Designing a minibinder against a TfoX domain protein

The site on this TfoX domain protein from Hyphomicrobiales mixes aliphatic and aromatic side chains with positively charged lysines and arginines. A binder faces the problem of covering nonpolar surface while leaving the nearby charges either solvated or paired.

Target sequence: MAVSPQFRPHVVDLLMPLGPIDTKRMFGGLSVRCAGRHFAVVIDDTLYLTSDEALRAELMARGGSVFTYAKRDRIVEAPRLVSVVEDLLEDPEALLPFARRSLEFATSGPGAVRPRSPRASA

Starting binder, 90 residues: SESEEERRDRELFAELQPVATEFIDFLREEAGPRISPEIEALIEKVKNATNAKELIEHFEALKDAVRASPVDSPVYDVYYARFDQLVANQ

This is the structural model for those sequences.
């Protein structure tokens, strides 16, 4: 598993408008942090944003895919991680609103003032 | 047979244990002082498991406890998914 030398700096540069961005080694690649808060991962030169259900749907509508481990015909999904397609990586104005929502989702744990909405489309 | 089942368990254990260990190391490094006594106890159960059946049971309990706690992060899903993928390969 590797992240190419150019991809990490590219991701950091793209996301810097959110705040102080750094990365940390993790299984499969790098975790991406803003002000010390993990909100995204880079695996095999693909950026995945942590996503609630609404953000996942929007990223997938733009061509993103849920992170999976696939081996032969066995697939395990991680639906809270959704990839950012190249078109978005090349368009910071389009990407940053998604990335900000991702950061908000990743940091809305215990102590957050905003509970999950019960009126999801189901 | 029981012998074939024991072999499958040993082989699966060998694949699962590194993933669980790497998750625990990552969790301790990220959450360290914020890890509750409940999660610490589950970490020890995972570390002390001696077969895949035990490891799976304890890792699932650890995962559930972490996901319900302030130390959870959606990035941990990378570890959870890899663990689940290995279990499903059996």
């Amino acid at each position: 598993m590797a992240v190419s030398p150019q991809f990490r700096p590219h991701v950091v540069d793209l996301l810097m408008p959110l705040g102080p961005i750094d990365t940390k080694r993790m299984f499969g690649g790098l975790s991406v942090r803003c002000a010390g808060r993990h909100f995204a991962v880079v695996i095999d030169d693909t950026l995945y944003l942590t996503s609630d259900e609404a953000l996942r749907a929007e990223l997938m509508a733009r061509g993103g895919s849920v992170f999976t481990y696939a081996k032969r015909d066995r697939i395990v999904e991680a639906p809270r991680l959704v990839s950012v397609v190249e078109d978005l990586l090349e368009d910071p104005e389009a990407l940053l609103p998604f990335a900000r929502r991702s950061l908000e989702f990743a940091t809305s744990g215990p102590g957050a003032v905003r509970p999950r909405s019960p009126r999801a489309s189901a | 047979s029981e012998s074939e089942e024991e072999r499958r368990d040993r082989e699966l254990f060998a694949e699962l244990q590194p993933v669980a260990t790497e998750f625990i190391d990552f969790l301790r490094e990220e959450a360290g002082p914020r890890i509750s006594p409940e999660i610490e106890a589950l970490i020890e159960k995972v570390k002390n498991a001696t077969n895949a059946k035990e490891l799976i049971e304890h890792f699932e309990a650890l995962k559930d406890a972490v996901r319900a706690s302030p130390v959870d992060s959606p990035v941990y899903d990378v570890y959870y998914a890899r663990f689940d993928q290995l279990v499903a390969n059996q």

All structures and binding outcomes here are computed predictions, and none comes from an experiment. Each candidate is made from the incumbent, the best design so far, and compared with it. Mutations are always in the binder, and the residues they are said to contact are the target's.

1. What does E22P+V75A+R82W do? E22 lies against target F27, V75 against H38 and V41, and R82 against F27 and Y69. The candidate ranks far lower. The binder shifts, P22 has no steady partner, A75 keeps only H38, and W82 meets F27 and G28. Proline may disturb helix 1 and alanine may leave a gap, but their effects cannot be separated from the tryptophan's.

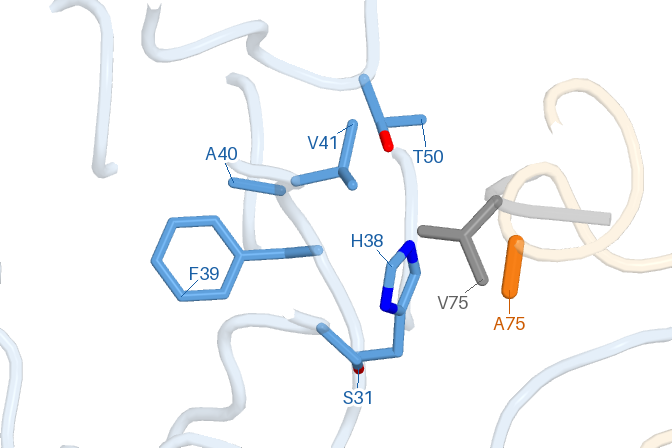
V75A near target H38 and V41, with the old side chain gray, the new one orange and target residues blue. In every panel, a dashed line is a polar contact in that particular model; the text counts only contacts that most of the models share.

2. How does E30Y+V78A+R82Q fare? E30 hydrogen-bonds to target H38, V78 sits among M26, V41 and I43, and R82 touches F27 and Y69. The ranking hardly moves, so the incumbent stays. In a shifted pose, Y30 grazes H38 and A106, A78 keeps M26, and Q82 keeps F27. A new salt bridge from binder E60 to target K71 may offset the lost packing.

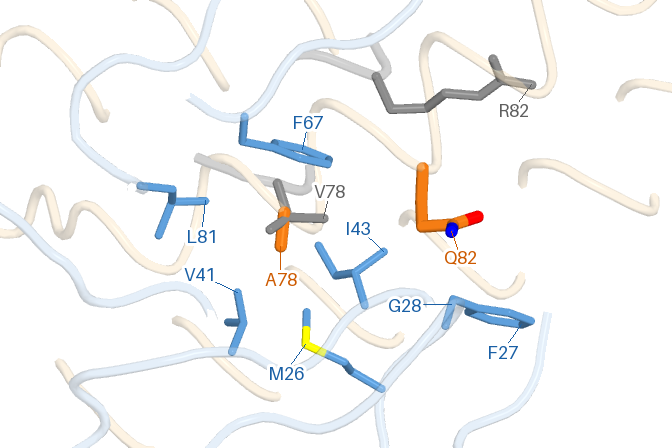
V78A+R82Q beside target M26, F27, V41 and I43.

3. What happens with V78D, at the valine touching target M26, V41 and I43? Predicted binding is far worse. The binder has no reliable placement, so new contacts cannot be read. The likely cost is stripping water from a charge in a hydrophobic patch, which alanine does not incur.

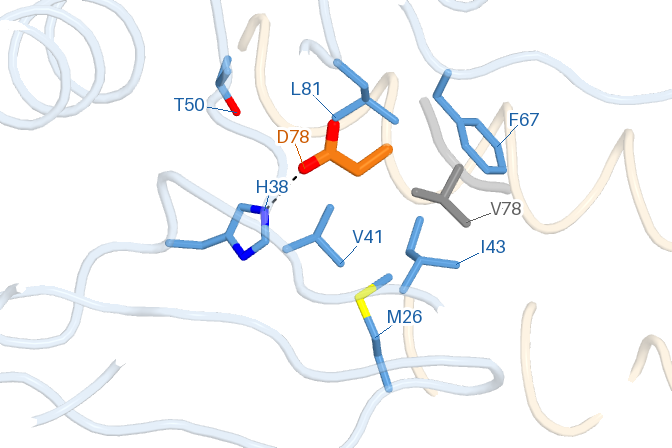
V78D facing target M26, V41 and I43.

4. Where does E22V+D77Q+Q85Y rank? E22 touches target F27, D77 forms a salt bridge with R80, and Q85 rests on Y69 and V76. It ranks lower. V22 loses steady contact, Q77 hydrogen-bonds to Y69 and touches A78, and Y85 only brushes A70. Giving up the original contacts may outweigh these gains, though no single mutation can be blamed.

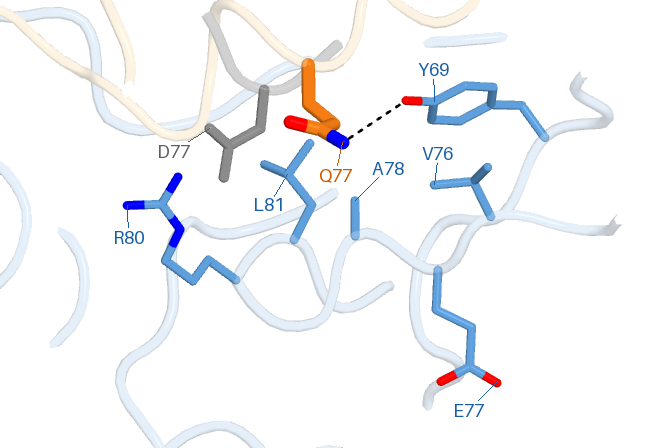
D77Q among target Y69, A78 and R80.

5. What follows from D84H, at an aspartate resting on target V76? This candidate ranks higher and becomes the incumbent. H84 lies against Y69 and K71, binder E60 pairs with target K71, and binder P70 makes a backbone hydrogen bond with target G111. The imidazole ring may suit the tyrosine ring and lysine stem, although the gain could also come from the adjustments elsewhere.

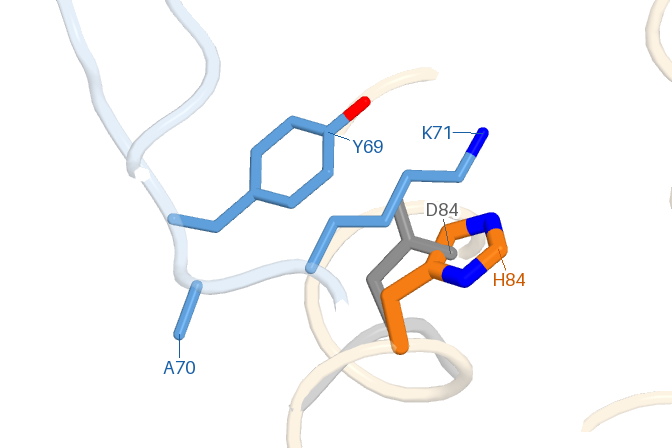
D84H near target Y69 and K71, with the old binder laid onto the new pose.

6. How does R67F+Y79V+H84Q compare? R67 sits near the like charge of target R80, Y79 covers M26 and F27, and H84 touches Y69 and K71. It is predicted to bind worse. F67 leans on R80, but V79 keeps only M26, Q84 keeps only Y69, and binder E60 loses its salt bridge. Reduced contact with target F27 and K71 is a plausible cause.

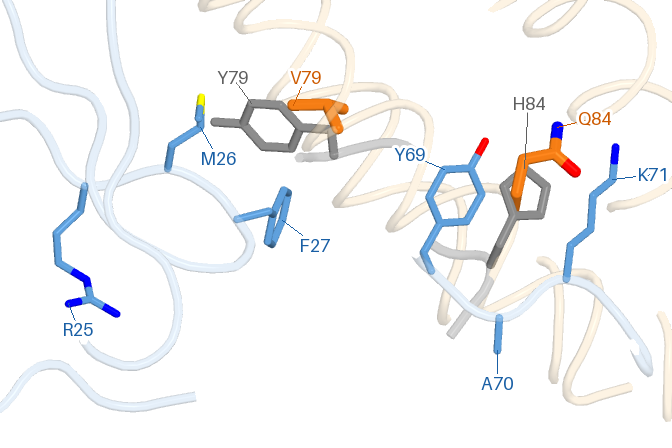
Y79V+H84Q with target M26, F27, Y69 and K71.

7. What does E29L+R34Q+A81M change? E29 pairs with target K24, R34 skims G111, and A81 meets F67 and Y69. The candidate ranks lower. L29 scarcely reaches K24, Q34 has no steady partner, and M81 has the same neighbors as alanine. The lost salt bridge may matter, as may the loss of binder P70's backbone bond to target G111.

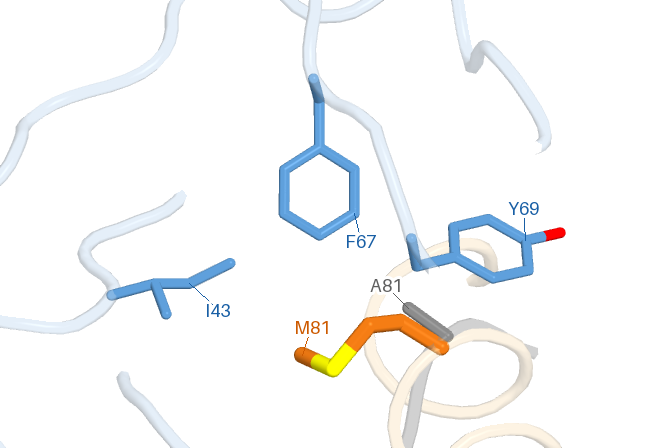
A81M beside target I43, F67 and Y69.

8. What is the effect of Y79L, where tyrosine covers target M26 and F27? Predicted binding is worse. Leucine touches both residues too, so the contacts alone do not explain this. A broad aromatic ring may fit against methionine and phenylalanine more closely than a branched chain does.

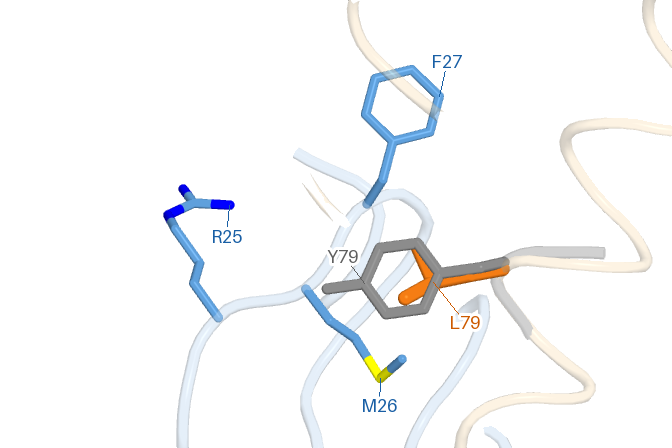
Y79L next to target M26 and F27.

9. How does E30T fare, replacing a glutamate that touches and hydrogen-bonds to target H38? It ranks about level and is not kept. T30 still touches H38 without the hydrogen bond, while binder E22 gains a salt bridge to target R25. The hydrogen bond therefore seems either minor or compensated.

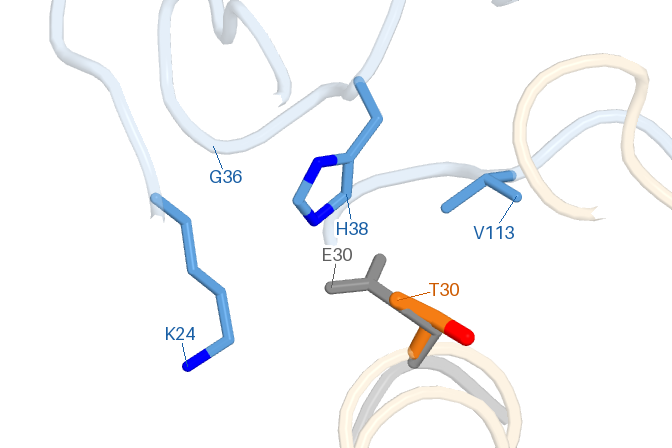
E30T near target K24 and H38.

10. What comes of R34N+H84D+Q85N? R34 and Q85 lightly touch target G111 and A70, respectively, and H84 rests on Y69 and K71. The combination ranks lower. N34 grazes V113, N85 brushes Y69 and A70, and D84 keeps both of histidine's partners while adding a salt bridge to K71. These contacts offer no clear reason for the drop.

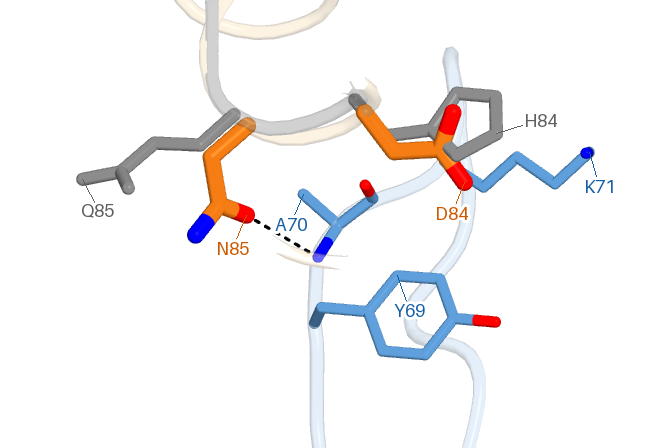
H84D+Q85N alongside target Y69, A70 and K71.

11. Where does R67A+D77E+R82Y land? R67 is close to target R80, D77 pairs with R80 and touches A78, and R82 touches F27. Predicted to bind better, it becomes the incumbent. A67 has no steady contact, E77 hydrogen-bonds to Y69 and lies against A78 and L81, and Y82 covers F27 and G28. Relief of charge repulsion, glutamate's longer reach and a ring over the target loop could each contribute, but none is tested alone.

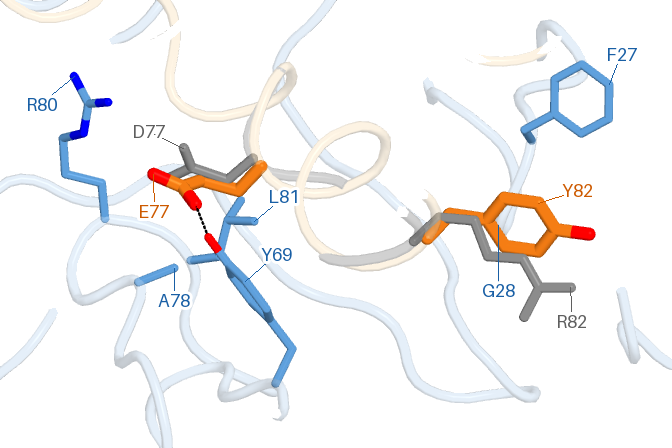
D77E+R82Y with target F27, G28, Y69, A78 and L81.

12. What does H84D do by itself, removing the ring from target Y69 and K71? The ranking is essentially unchanged, and H84 stays. D84 touches both residues and forms a salt bridge with K71. In this background, charge pairing apparently substitutes for the ring, so histidine's earlier advantage seems to depend on its surroundings.

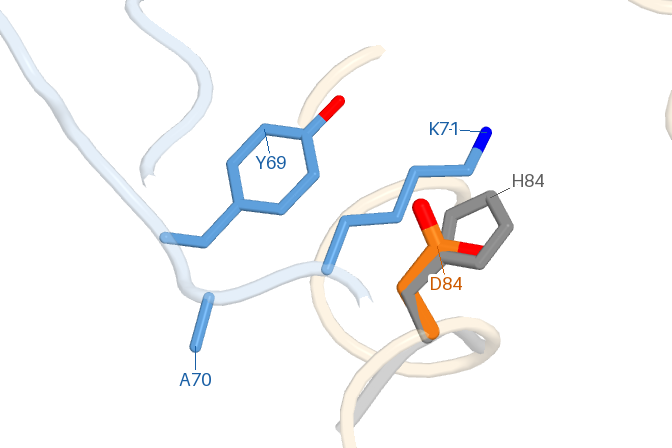
H84D beside target Y69 and K71.

13. How does D72L compare, at a loop aspartate paired with target R80? It ranks lower. L72 finds no steady partner, and nearby contacts rearrange, with binder P74 trading target L81 for F105. Leucine cannot complement arginine's charge, so the missing salt bridge is the likely cost.

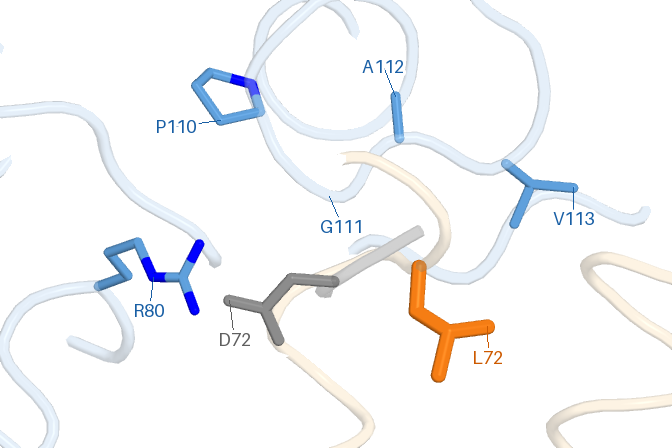
D72L near target R80, P110 and G111.

14. What happens with P74D+A81I+Y82H? P74 nestles against target T50, R80 and L81, A81 against F67 and Y69, and Y82 against F27 and G28. The candidate is predicted to bind far worse. D74 forms a salt bridge with R80 but loses T50 and L81, I81 keeps the same partners, and H82 loses G28. Binder F26 also leaves target M26 and H38. The new charge pair probably cannot repay so much lost packing.

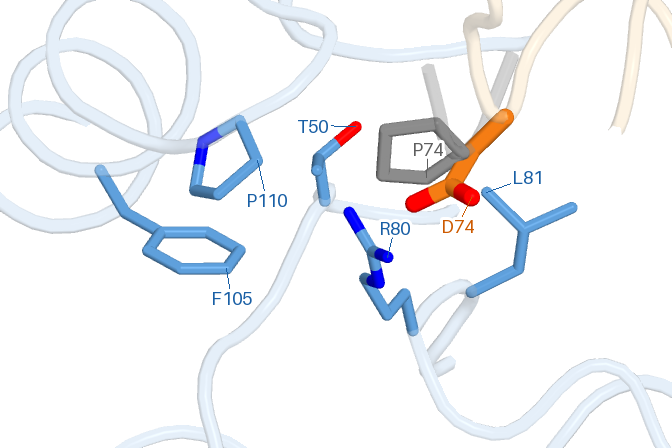
P74D among target T50, R80, L81 and F105.

15. How does Y79F+Y82K+H84D fare? Y79 touches target M26 and F27, Y82 touches F27 and G28, and H84 touches Y69 and K71. It ranks lower than the incumbent. F79 retains only M26 and K82 only F27, while D84 adds a salt bridge to K71. Since H84D alone is neutral here, suspicion falls on one or both tyrosine replacements.

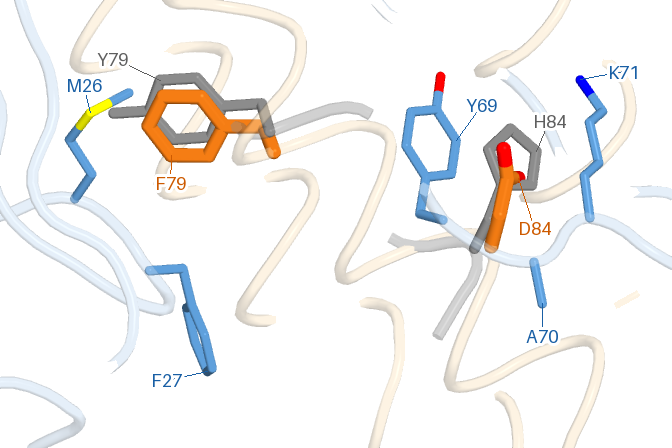
Y79F+H84D with target M26, F27, Y69 and K71.

16. What follows from E22D, where glutamate touches target F27 and hydrogen-bonds to its backbone? Predicted binding is about the same, and the incumbent stays. The shorter D22 loses the hydrogen bond but remains against F27, which suggests that the bond adds little.

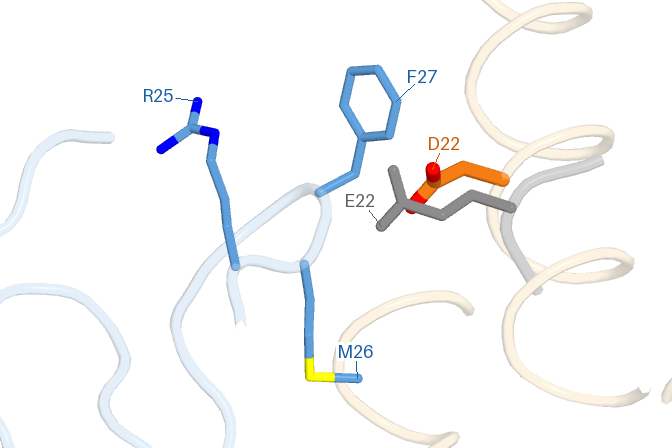
E22D beside target R25, M26 and F27.

17. What does K63Q do, at a lysine near the like charge of target K71? The candidate ranks about level and is not adopted. Q63 hydrogen-bonds to Y69, and binder E60 moves its salt bridge from target K71 to target R72. The repulsion may be weak, or its relief may be offset by that rearrangement.

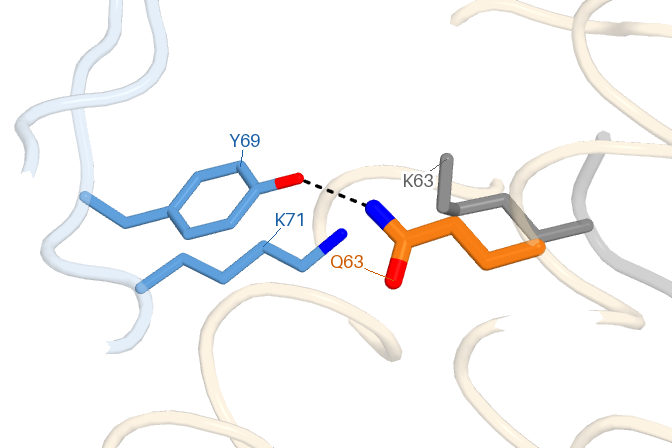
K63Q near target Y69 and K71.

The best design is candidate 11, which carries R67A+D77E+R82Y+D84H and ranks far higher than the start, with a confidently predicted interface.

Its sequence is: SESEEERRDRELFAELQPVATEFIDFLREEAGPRISPEIEALIEKVKNATNAKELIEHFEALKDAVAASPVDSPVYEVYYAYFHQLVANQ

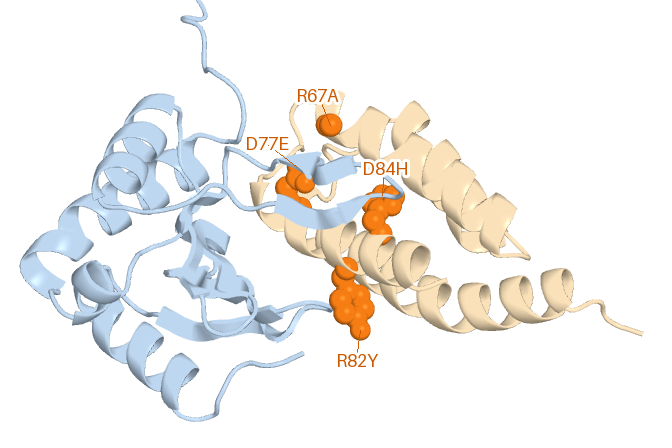
The whole final complex, with the target pale blue, the binder pale orange and side chains that differ from the start as orange spheres.

The predictions favor a binder whose helix 4 lays nonpolar side chains across the target's strands: P74 against target T50, R80 and L81, V75 against H38 and V41, and V78 against M26, V41 and I43. They favor tyrosine at binder position 79, over target M26 and F27. Tyrosine at 82, glutamate at 77 and alanine at 67 are favored as a group.

Around this core, the predictions prefer an acid at binder position 72 for target R80, and accept histidine or, in the final background, aspartate at 84 for target Y69 and K71. Binder positions 22, 30 and 63 tolerate the single polar replacements tried. The clearest things to avoid are aspartate at 78 and leucine at 72 or 79. Proline at 22, aspartate at 74 and bulkier residues at 81 are also suspect, though they appear only alongside other mutations.